An arginine stands on a helix of our target, an OsmC family protein from Hydrogenothermaceae, offering both a positive charge and hydrogen bonds. The same site holds a tyrosine, a histidine, more basic residues and some hydrophobic surface.

Here is the target: MAEEKKAIVELTDKGFLGKMENKDFVLNLSETTFNATDLMLISIGYCFGITVDAYAKHKGLNISNLKINVHGKKHETENRYEYITLEVSFDGDLTPEQRERVIVIGKRGCTVSNSMLKAPEIEVKLV

And here is the starting minibinder, 63 residues long: RSPMDRYSEASAARARELLAQGRVQEAQYLLLDVLEAAPDGYESPEYEEVQDVWSIGMDRLYN

Modelled complex:
């Protein structure tokens, strides 16, 4: 059975607050100065990065300075991003084949990018 | 069923057992081996289950 996650975003006198239903931490989204699409790009990079980090640790690959530059390009006429590119760099004594495998696994394990590639149904309801 | 289908099925079942025991990192490492073994474009109901369990483990590892 697939698990569910619930997030709450609320506009208050202090700005937009975000939290997960099952966590105590509350983030003041307005104070971050990030737009919603900034957070979208960061989430893709974060998802890819934690997958790569887990894979490297599992295989005993010593990598450092993992950096993911995430570049989003908006569609010229539609209200959406058309292209998102991840430029991945890291230091480590890895063969070219091991480096390529790290990238492949990062892509396969990234739920955020997979959810964009096989777009979920989105329903908006007034309650 | 293919050997990859059987591997996916067994790994997903084992990973669910590990998750039920709170052994999240072990489950995730097991599933990373499956993700690595899968050929490009490989799809099966068994592999969908692997991806589902992987997603569950990711939520628990970083909660």
């Amino acid at each position: 059975m697939a698990e569910e996650k619930k997030a709450i975003v609320e506009l208050t006198d202090k700005g937009f607050l975000g939290k997960m239903e099952n966590k105590d931490f509350v983030l003041n989204l307005s104070e971050t100065t990030f737009n919603a699409t900034d957070l979208m790009l960061i989430s893709i990079g974060y998802c890819f990065g934690i997958t790569v980090d887990a894979y490297a640790k599992h295989k005993g690959l010593n990598i450092s300075n993992l950096k993911i530059n995430v570049h989003g390009k908006k569609h010229e006429t539609e209200n959406r991003y058309e292209y998102i590119t991840l430029e991945v760099s890291f230091d480590g004594d890895l063969t070219p084949e091991q480096r390529e495998r790290v990238i492949v696994i990062g892509k396969r394990g990234c739920t955020v990018s997979n959810s964009m590639l096989k777009a979920p149904e989105i329903e908006v309801k007034l309650v | 069923r293919s050997p990859m289908d059987r591997y996916s099925e067994a790994s997903a079942a084992r990973a669910r057992e590990l998750l039920a025991q709170g052994r999240v990192q072990e489950a995730q490492y097991l599933l990373l081996d499956v993700l690595e073994a899968a050929p490009d474009g490989y799809e099966s109901p068994e592999y969908e289950e692997v991806q589902d369990v992987w997603s569950i483990g990711m939520d628990r590892l970083y909660n």

Every structure and every effect on binding that follows is computed, with nothing measured at the bench. Each trial makes substitutions in the best design so far, the template, and is compared with it.

Trial 1 is D33S+E36W, on the binder's second helix. Asp33 hydrogen-bonds to the target's His58 and forms a salt bridge with its Lys59. Glu36 hydrogen-bonds to target Tyr55, rests against Ile105, and pairs with Lys59 and Arg101. Predicted affinity decreases. No reliable bound structure emerges, but removing acids that face basic residues is a plausible cost.

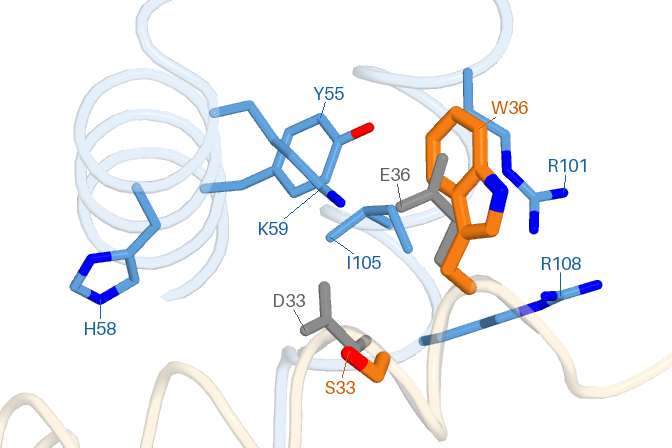
D33S+E36W near target Tyr55, His58, Lys59 and Arg101, with old side chains gray, new ones orange and target residues blue. Only one of the repeated predictions is pictured each time, with dashes for its possible hydrogen bonds; the text counts only contacts that most of the models share.

Trial 2, L35Q+E36Y, changes Glu36 along with Leu35, whose backbone hydrogen-bonds to our opening arginine, target Arg108. The pair lowers predicted affinity. The binder's placement is uncertain, and we cannot divide the blame between the substitutions.

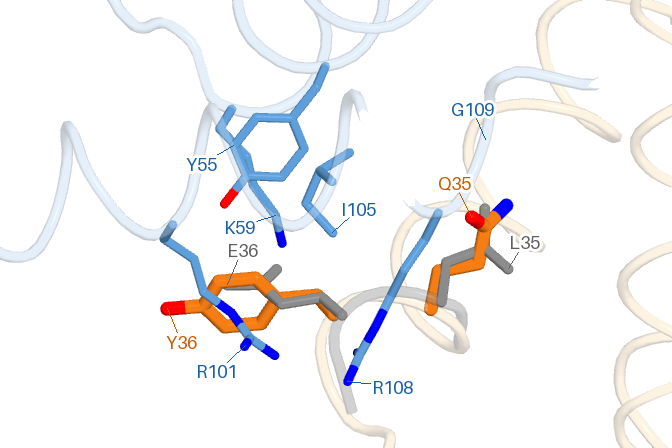
L35Q+E36Y beside target Tyr55, Arg101 and Arg108.

In trial 3 we have Y29L+D59Q. Binder Tyr29 lies against target His58, with a backbone hydrogen bond to it, while Asp59, on the binder's third helix, pairs with target Lys5. Again, predicted affinity falls. Without a dependable structure, lost aromatic packing and a lost salt bridge both remain candidates.

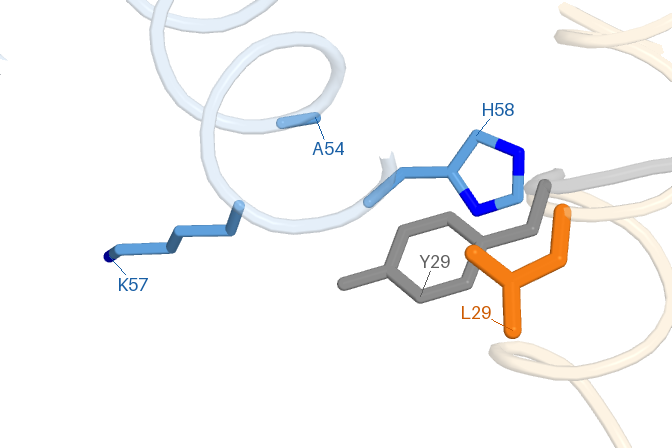
Y29L with target Ala54, Lys57 and His58.

Trial 4 combines L32V+D33L. Binder Leu32 nestles among target Ala54, Tyr55 and His58, next to Asp33 and its links to His58 and Lys59. The result is a decrease in predicted affinity, with no trustworthy pose. Valine may be too short to fill the space, and leucine cannot supply an acid's polar bonds.

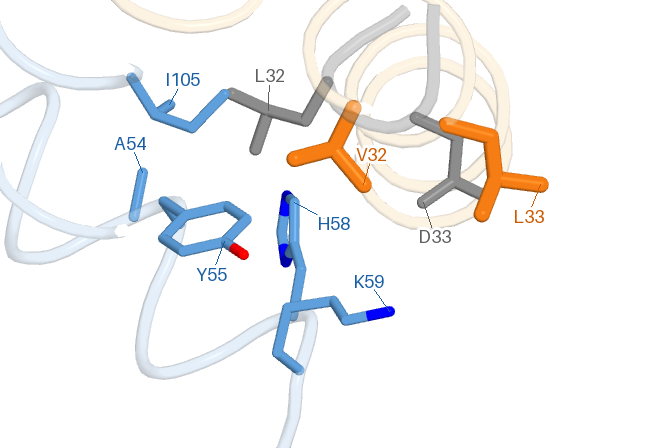
L32V+D33L facing target Ala54, Tyr55, His58 and Lys59.

Trial 5 makes D33H alone, replacing the partner of target His58 and Lys59. Predicted affinity goes down. We cannot say where the histidine sits, but this single change suggests that the small acid is useful here.

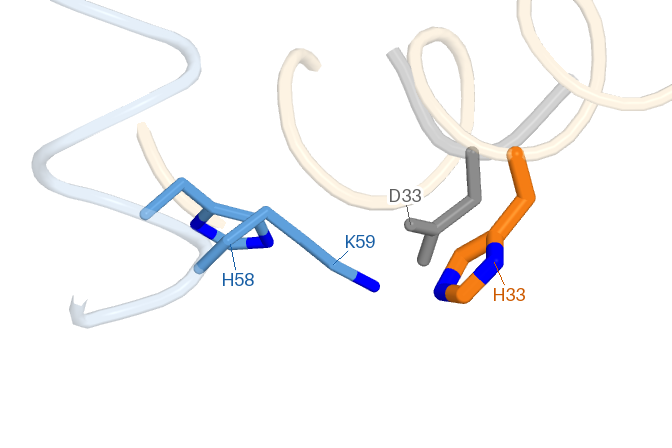
D33H next to target His58 and Lys59.

Trial 6 takes Y29L by itself, exchanging the ring that leans on target His58. This decreases predicted affinity, even with binder Asp59 intact. The complex is not modelled with confidence, though a flat aromatic face may suit histidine better than a branched chain does.

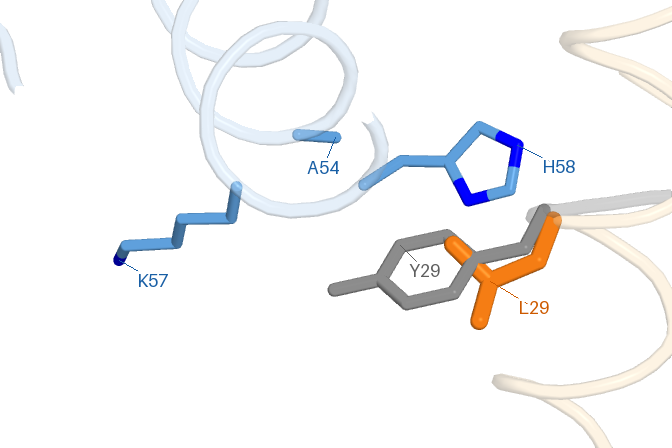
Y29L alone, near target Ala54, Lys57 and His58.

Trial 7 isolates E36Y, at the acid that reaches target Tyr55, Lys59 and Arg101. Predicted affinity is lower, and the pose is unsettled. Presumably a bulky, neutral ring is a poor substitute for a carboxylate between positive charges.

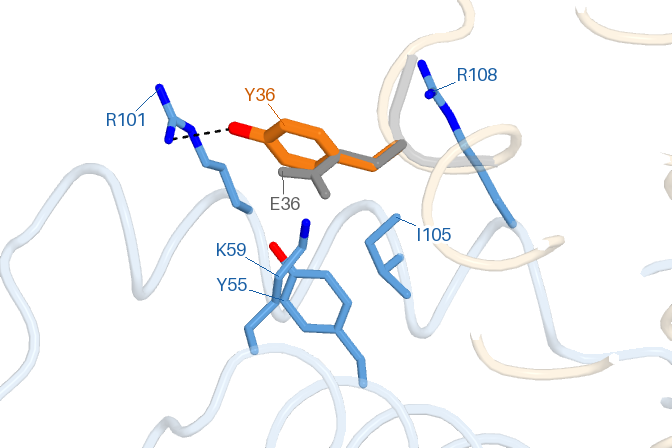
E36Y among target Tyr55, Lys59, Arg101 and Ile105.

With trial 8, Y29N+E36W, both the ring against target His58 and that same acid change. We see predicted affinity decrease. There are no reliable new contacts to read, but the result agrees with the earlier losses at both positions.

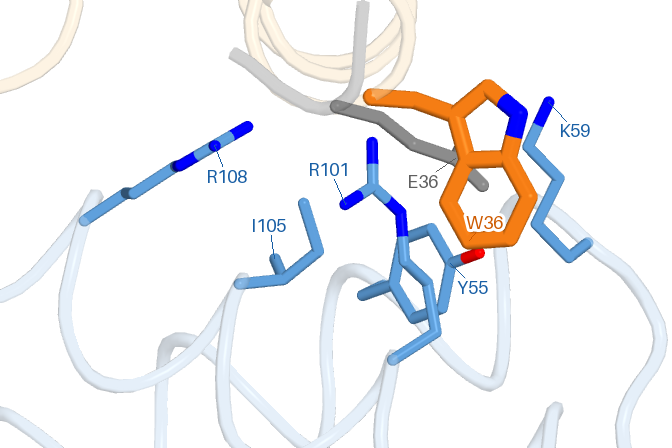
E36W with target Tyr55, Lys59, Arg101 and Ile105.

Trial 9 is E36R+D40A. Glu36 pairs with target Lys59 and Arg101, and Asp40, in a binder loop, pairs with target Arg108. Predicted affinity declines, so the starting design remains the template. The geometry is uncertain, but arginine would probably be repelled by its basic neighbours, and alanine cannot form a salt bridge.

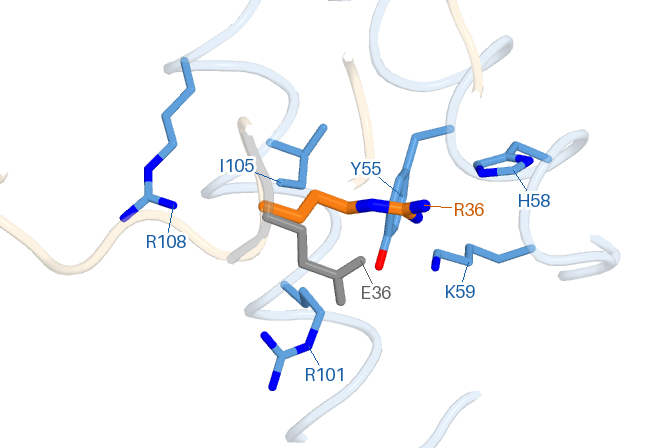
E36R, laid onto the earlier design's pose, near target Tyr55, Lys59 and Arg101.

Trial 10 brings Q28V+E36D. Gln28, on the second helix, has no consistent target contact, and Glu36 sits among target Tyr55, Lys59, Arg101 and Ile105. Predicted affinity increases, and this becomes the template. Asp36 keeps the salt bridges and the bond to Tyr55, and adds a backbone hydrogen bond with Arg101. Val28 only grazes target Ala54. Further away, binder Met58 meets Ala54 and binder Tyr62 gains hydrogen bonds to target Tyr46 and Asp53, while binder Arg60 loses its salt bridge to target Glu3. Perhaps the shorter acid lets the binder settle differently while keeping its charge, although Val28 may also contribute.

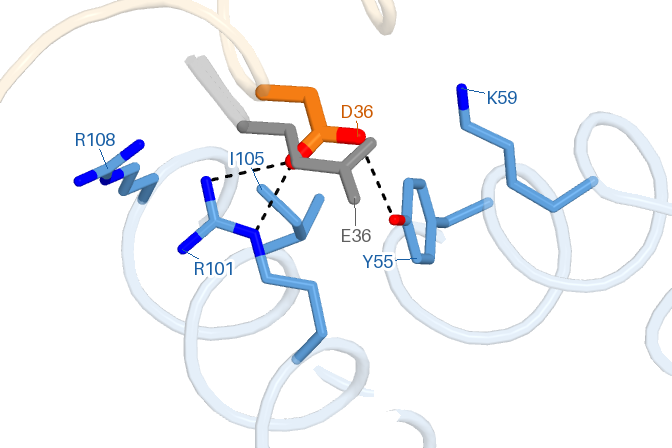
E36D among target Tyr55, Lys59, Arg101 and Ile105.

Trial 11, D36W+D52W, replaces that aspartate and also Asp52, which touches target Ala2 from the third helix. Predicted affinity drops sharply, and no convincing pose remains. The loss fits a need for an acid at position 36, though added bulk at 52 could matter too.

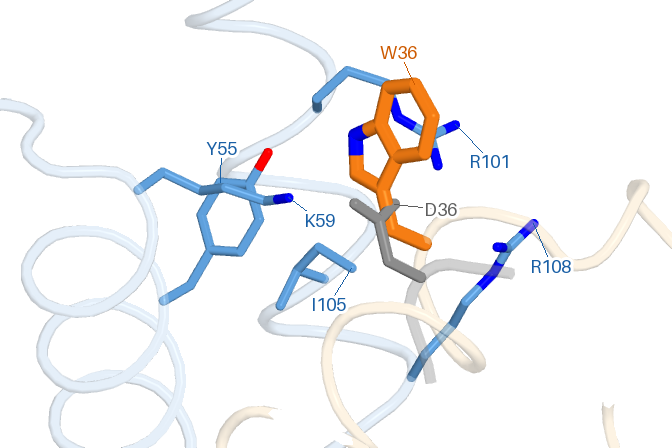
D36W beside target Tyr55, Lys59, Arg101 and Ile105.

Trial 12 moves to the binder's loop with A38K+P39Q. The backbone of Ala38 hydrogen-bonds to target Arg108, which Pro39 just brushes. Predicted affinity is essentially unchanged, and the template stays. Lys38 keeps the backbone bond, and both it and Leu35 now lie against Arg108, while Gln39 makes no lasting contact. The extra packing may be offset by bringing like charges together.

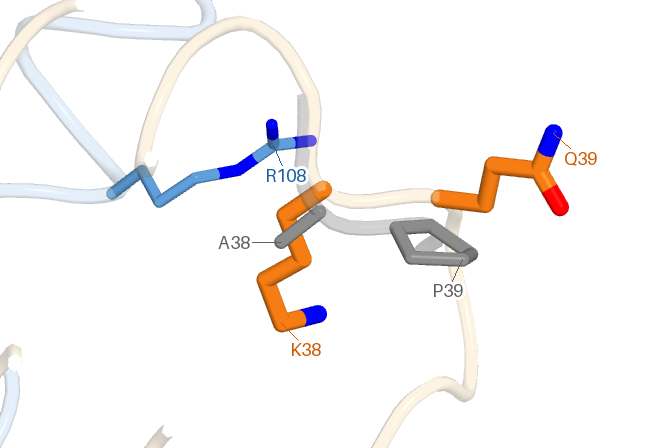
A38K+P39Q next to target Arg108.

Trial 13 is D52S+I56V, on the third helix, where Asp52 contacts target Ala2 and Ile56 contacts target Glu3. Predicted affinity rises, and both substitutions are carried forward. Ser52 hydrogen-bonds to the backbone of target Met1, and Val56 touches Met1 and Glu3. Binder Leu19, Glu49 and Val53 also engage Met1, although Tyr62 loses its bond to target Tyr46. Smaller side chains may make room for the target's amino terminus, but neither substitution can be credited alone.

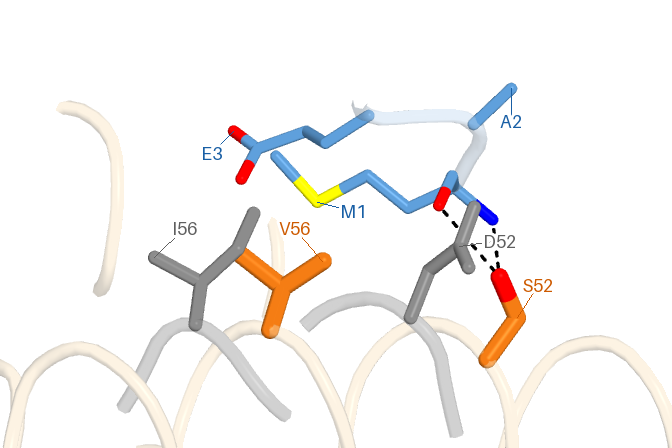
D52S+I56V with target Met1, Ala2 and Glu3.

In trial 14, Y47F+S52N, the outgoing residues are Tyr47, in faint contact with target Arg108, and Ser52, bonded to target Met1. There is a large decrease in predicted affinity. Phe47 has no stable contact, Asn52 only skims Met1, and binder Val53 lets go of it. New links from binder Pro39 to target Arg108 and from Glu48 to target Lys118 evidently do not compensate. A looser hold on the terminus is a likely cause, though the missing tyrosine hydroxyl may count.

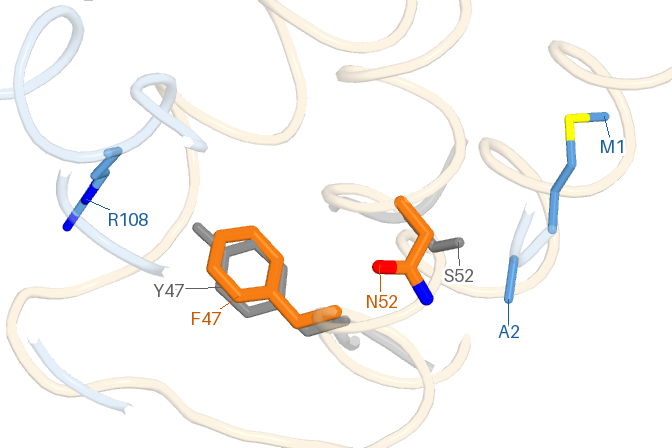
Y47F+S52N near target Met1, Ala2 and Arg108.

Trial 15 makes Y29T+M58H. Binder Tyr29 rests on target His58, and binder Met58 on target Ile50 and Ala54. Predicted affinity falls steeply. Thr29 still touches the target histidine but lacks the backbone bond. The binder's new histidine contacts target Cys47 and Ile50 and hydrogen-bonds to Thr51, leaving Ala54, while binder Ser55 loses its bond to target Thr111. A polar ring may fit this patch less well than flexible methionine, but replacing Tyr29 has already proved costly alone.

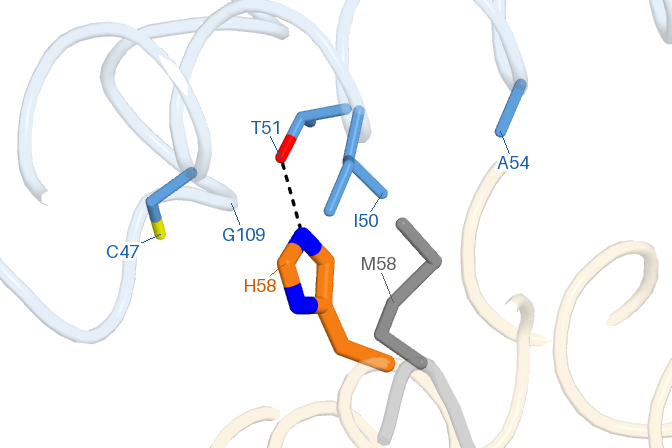
M58H among target Cys47, Ile50, Thr51 and Ala54.

Trial 16 is W54L. Binder Trp54, on the third helix, lies against target Thr51 and Gly109 and hydrogen-bonds to the glycine's backbone. Predicted affinity increases, giving a new template. Leu54 itself hardly reaches Gly109, so its own contacts do not explain the gain. Binder Leu35 now packs against target Arg108, and Gln51 bonds to that arginine's backbone, while some packing on target Met1, Lys5 and His58 is lost and binder Asp59 nears the like-charged target Glu3. Removing the large ring may let the helices seat better around Arg108.

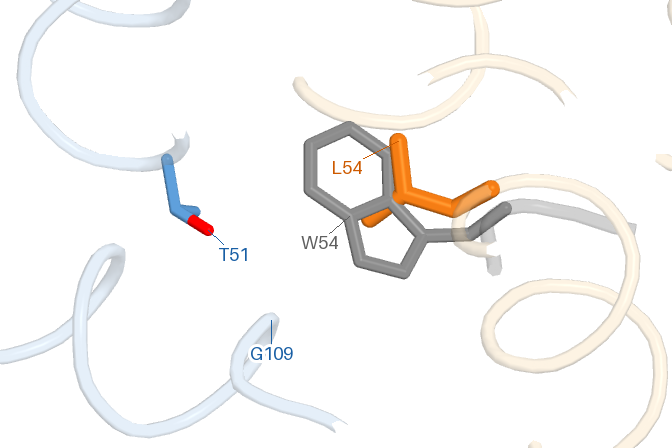
W54L beside target Thr51 and Gly109.

That design, carrying Q28V+E36D+D52S+W54L+I56V, is the best overall, with a confidently modelled interface and a predicted affinity far above the start's.

Its sequence is: RSPMDRYSEASAARARELLAQGRVQEAVYLLLDVLDAAPDGYESPEYEEVQSVLSVGMDRLYN

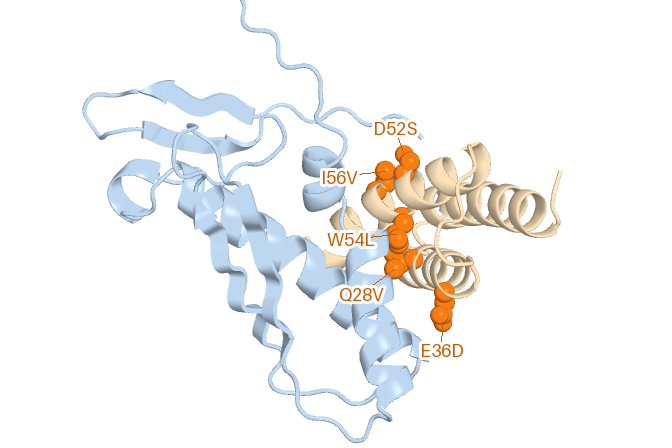
The final complex, with the target pale blue, the binder pale orange and side chains that differ from the start as orange spheres.

So what does this target want? The predictions favor acids at binder positions 33 and 36, facing target Tyr55, His58, Lys59 and Arg101, with aspartate at both in the best design. Beside them, they favor keeping Tyr29 against target His58 and, less certainly, Leu32 against Ala54 and Tyr55. Target Arg108 is held by the backbone of binder positions 35 and 38 and by the charge of Asp40.

On the third helix, the predictions favor leucine over tryptophan at 54, and the small pair Ser52 and Val56 at the target's amino terminus. The best design also keeps Met58 and Tyr62 over target Ile50 and Ala54. The things to avoid are aromatic or basic residues at 36, loss of the acid at 33 and loss of the ring at 29. Tryptophan or asparagine at 52 and histidine at 58 also look unfavorable, though we have seen each only alongside another substitution.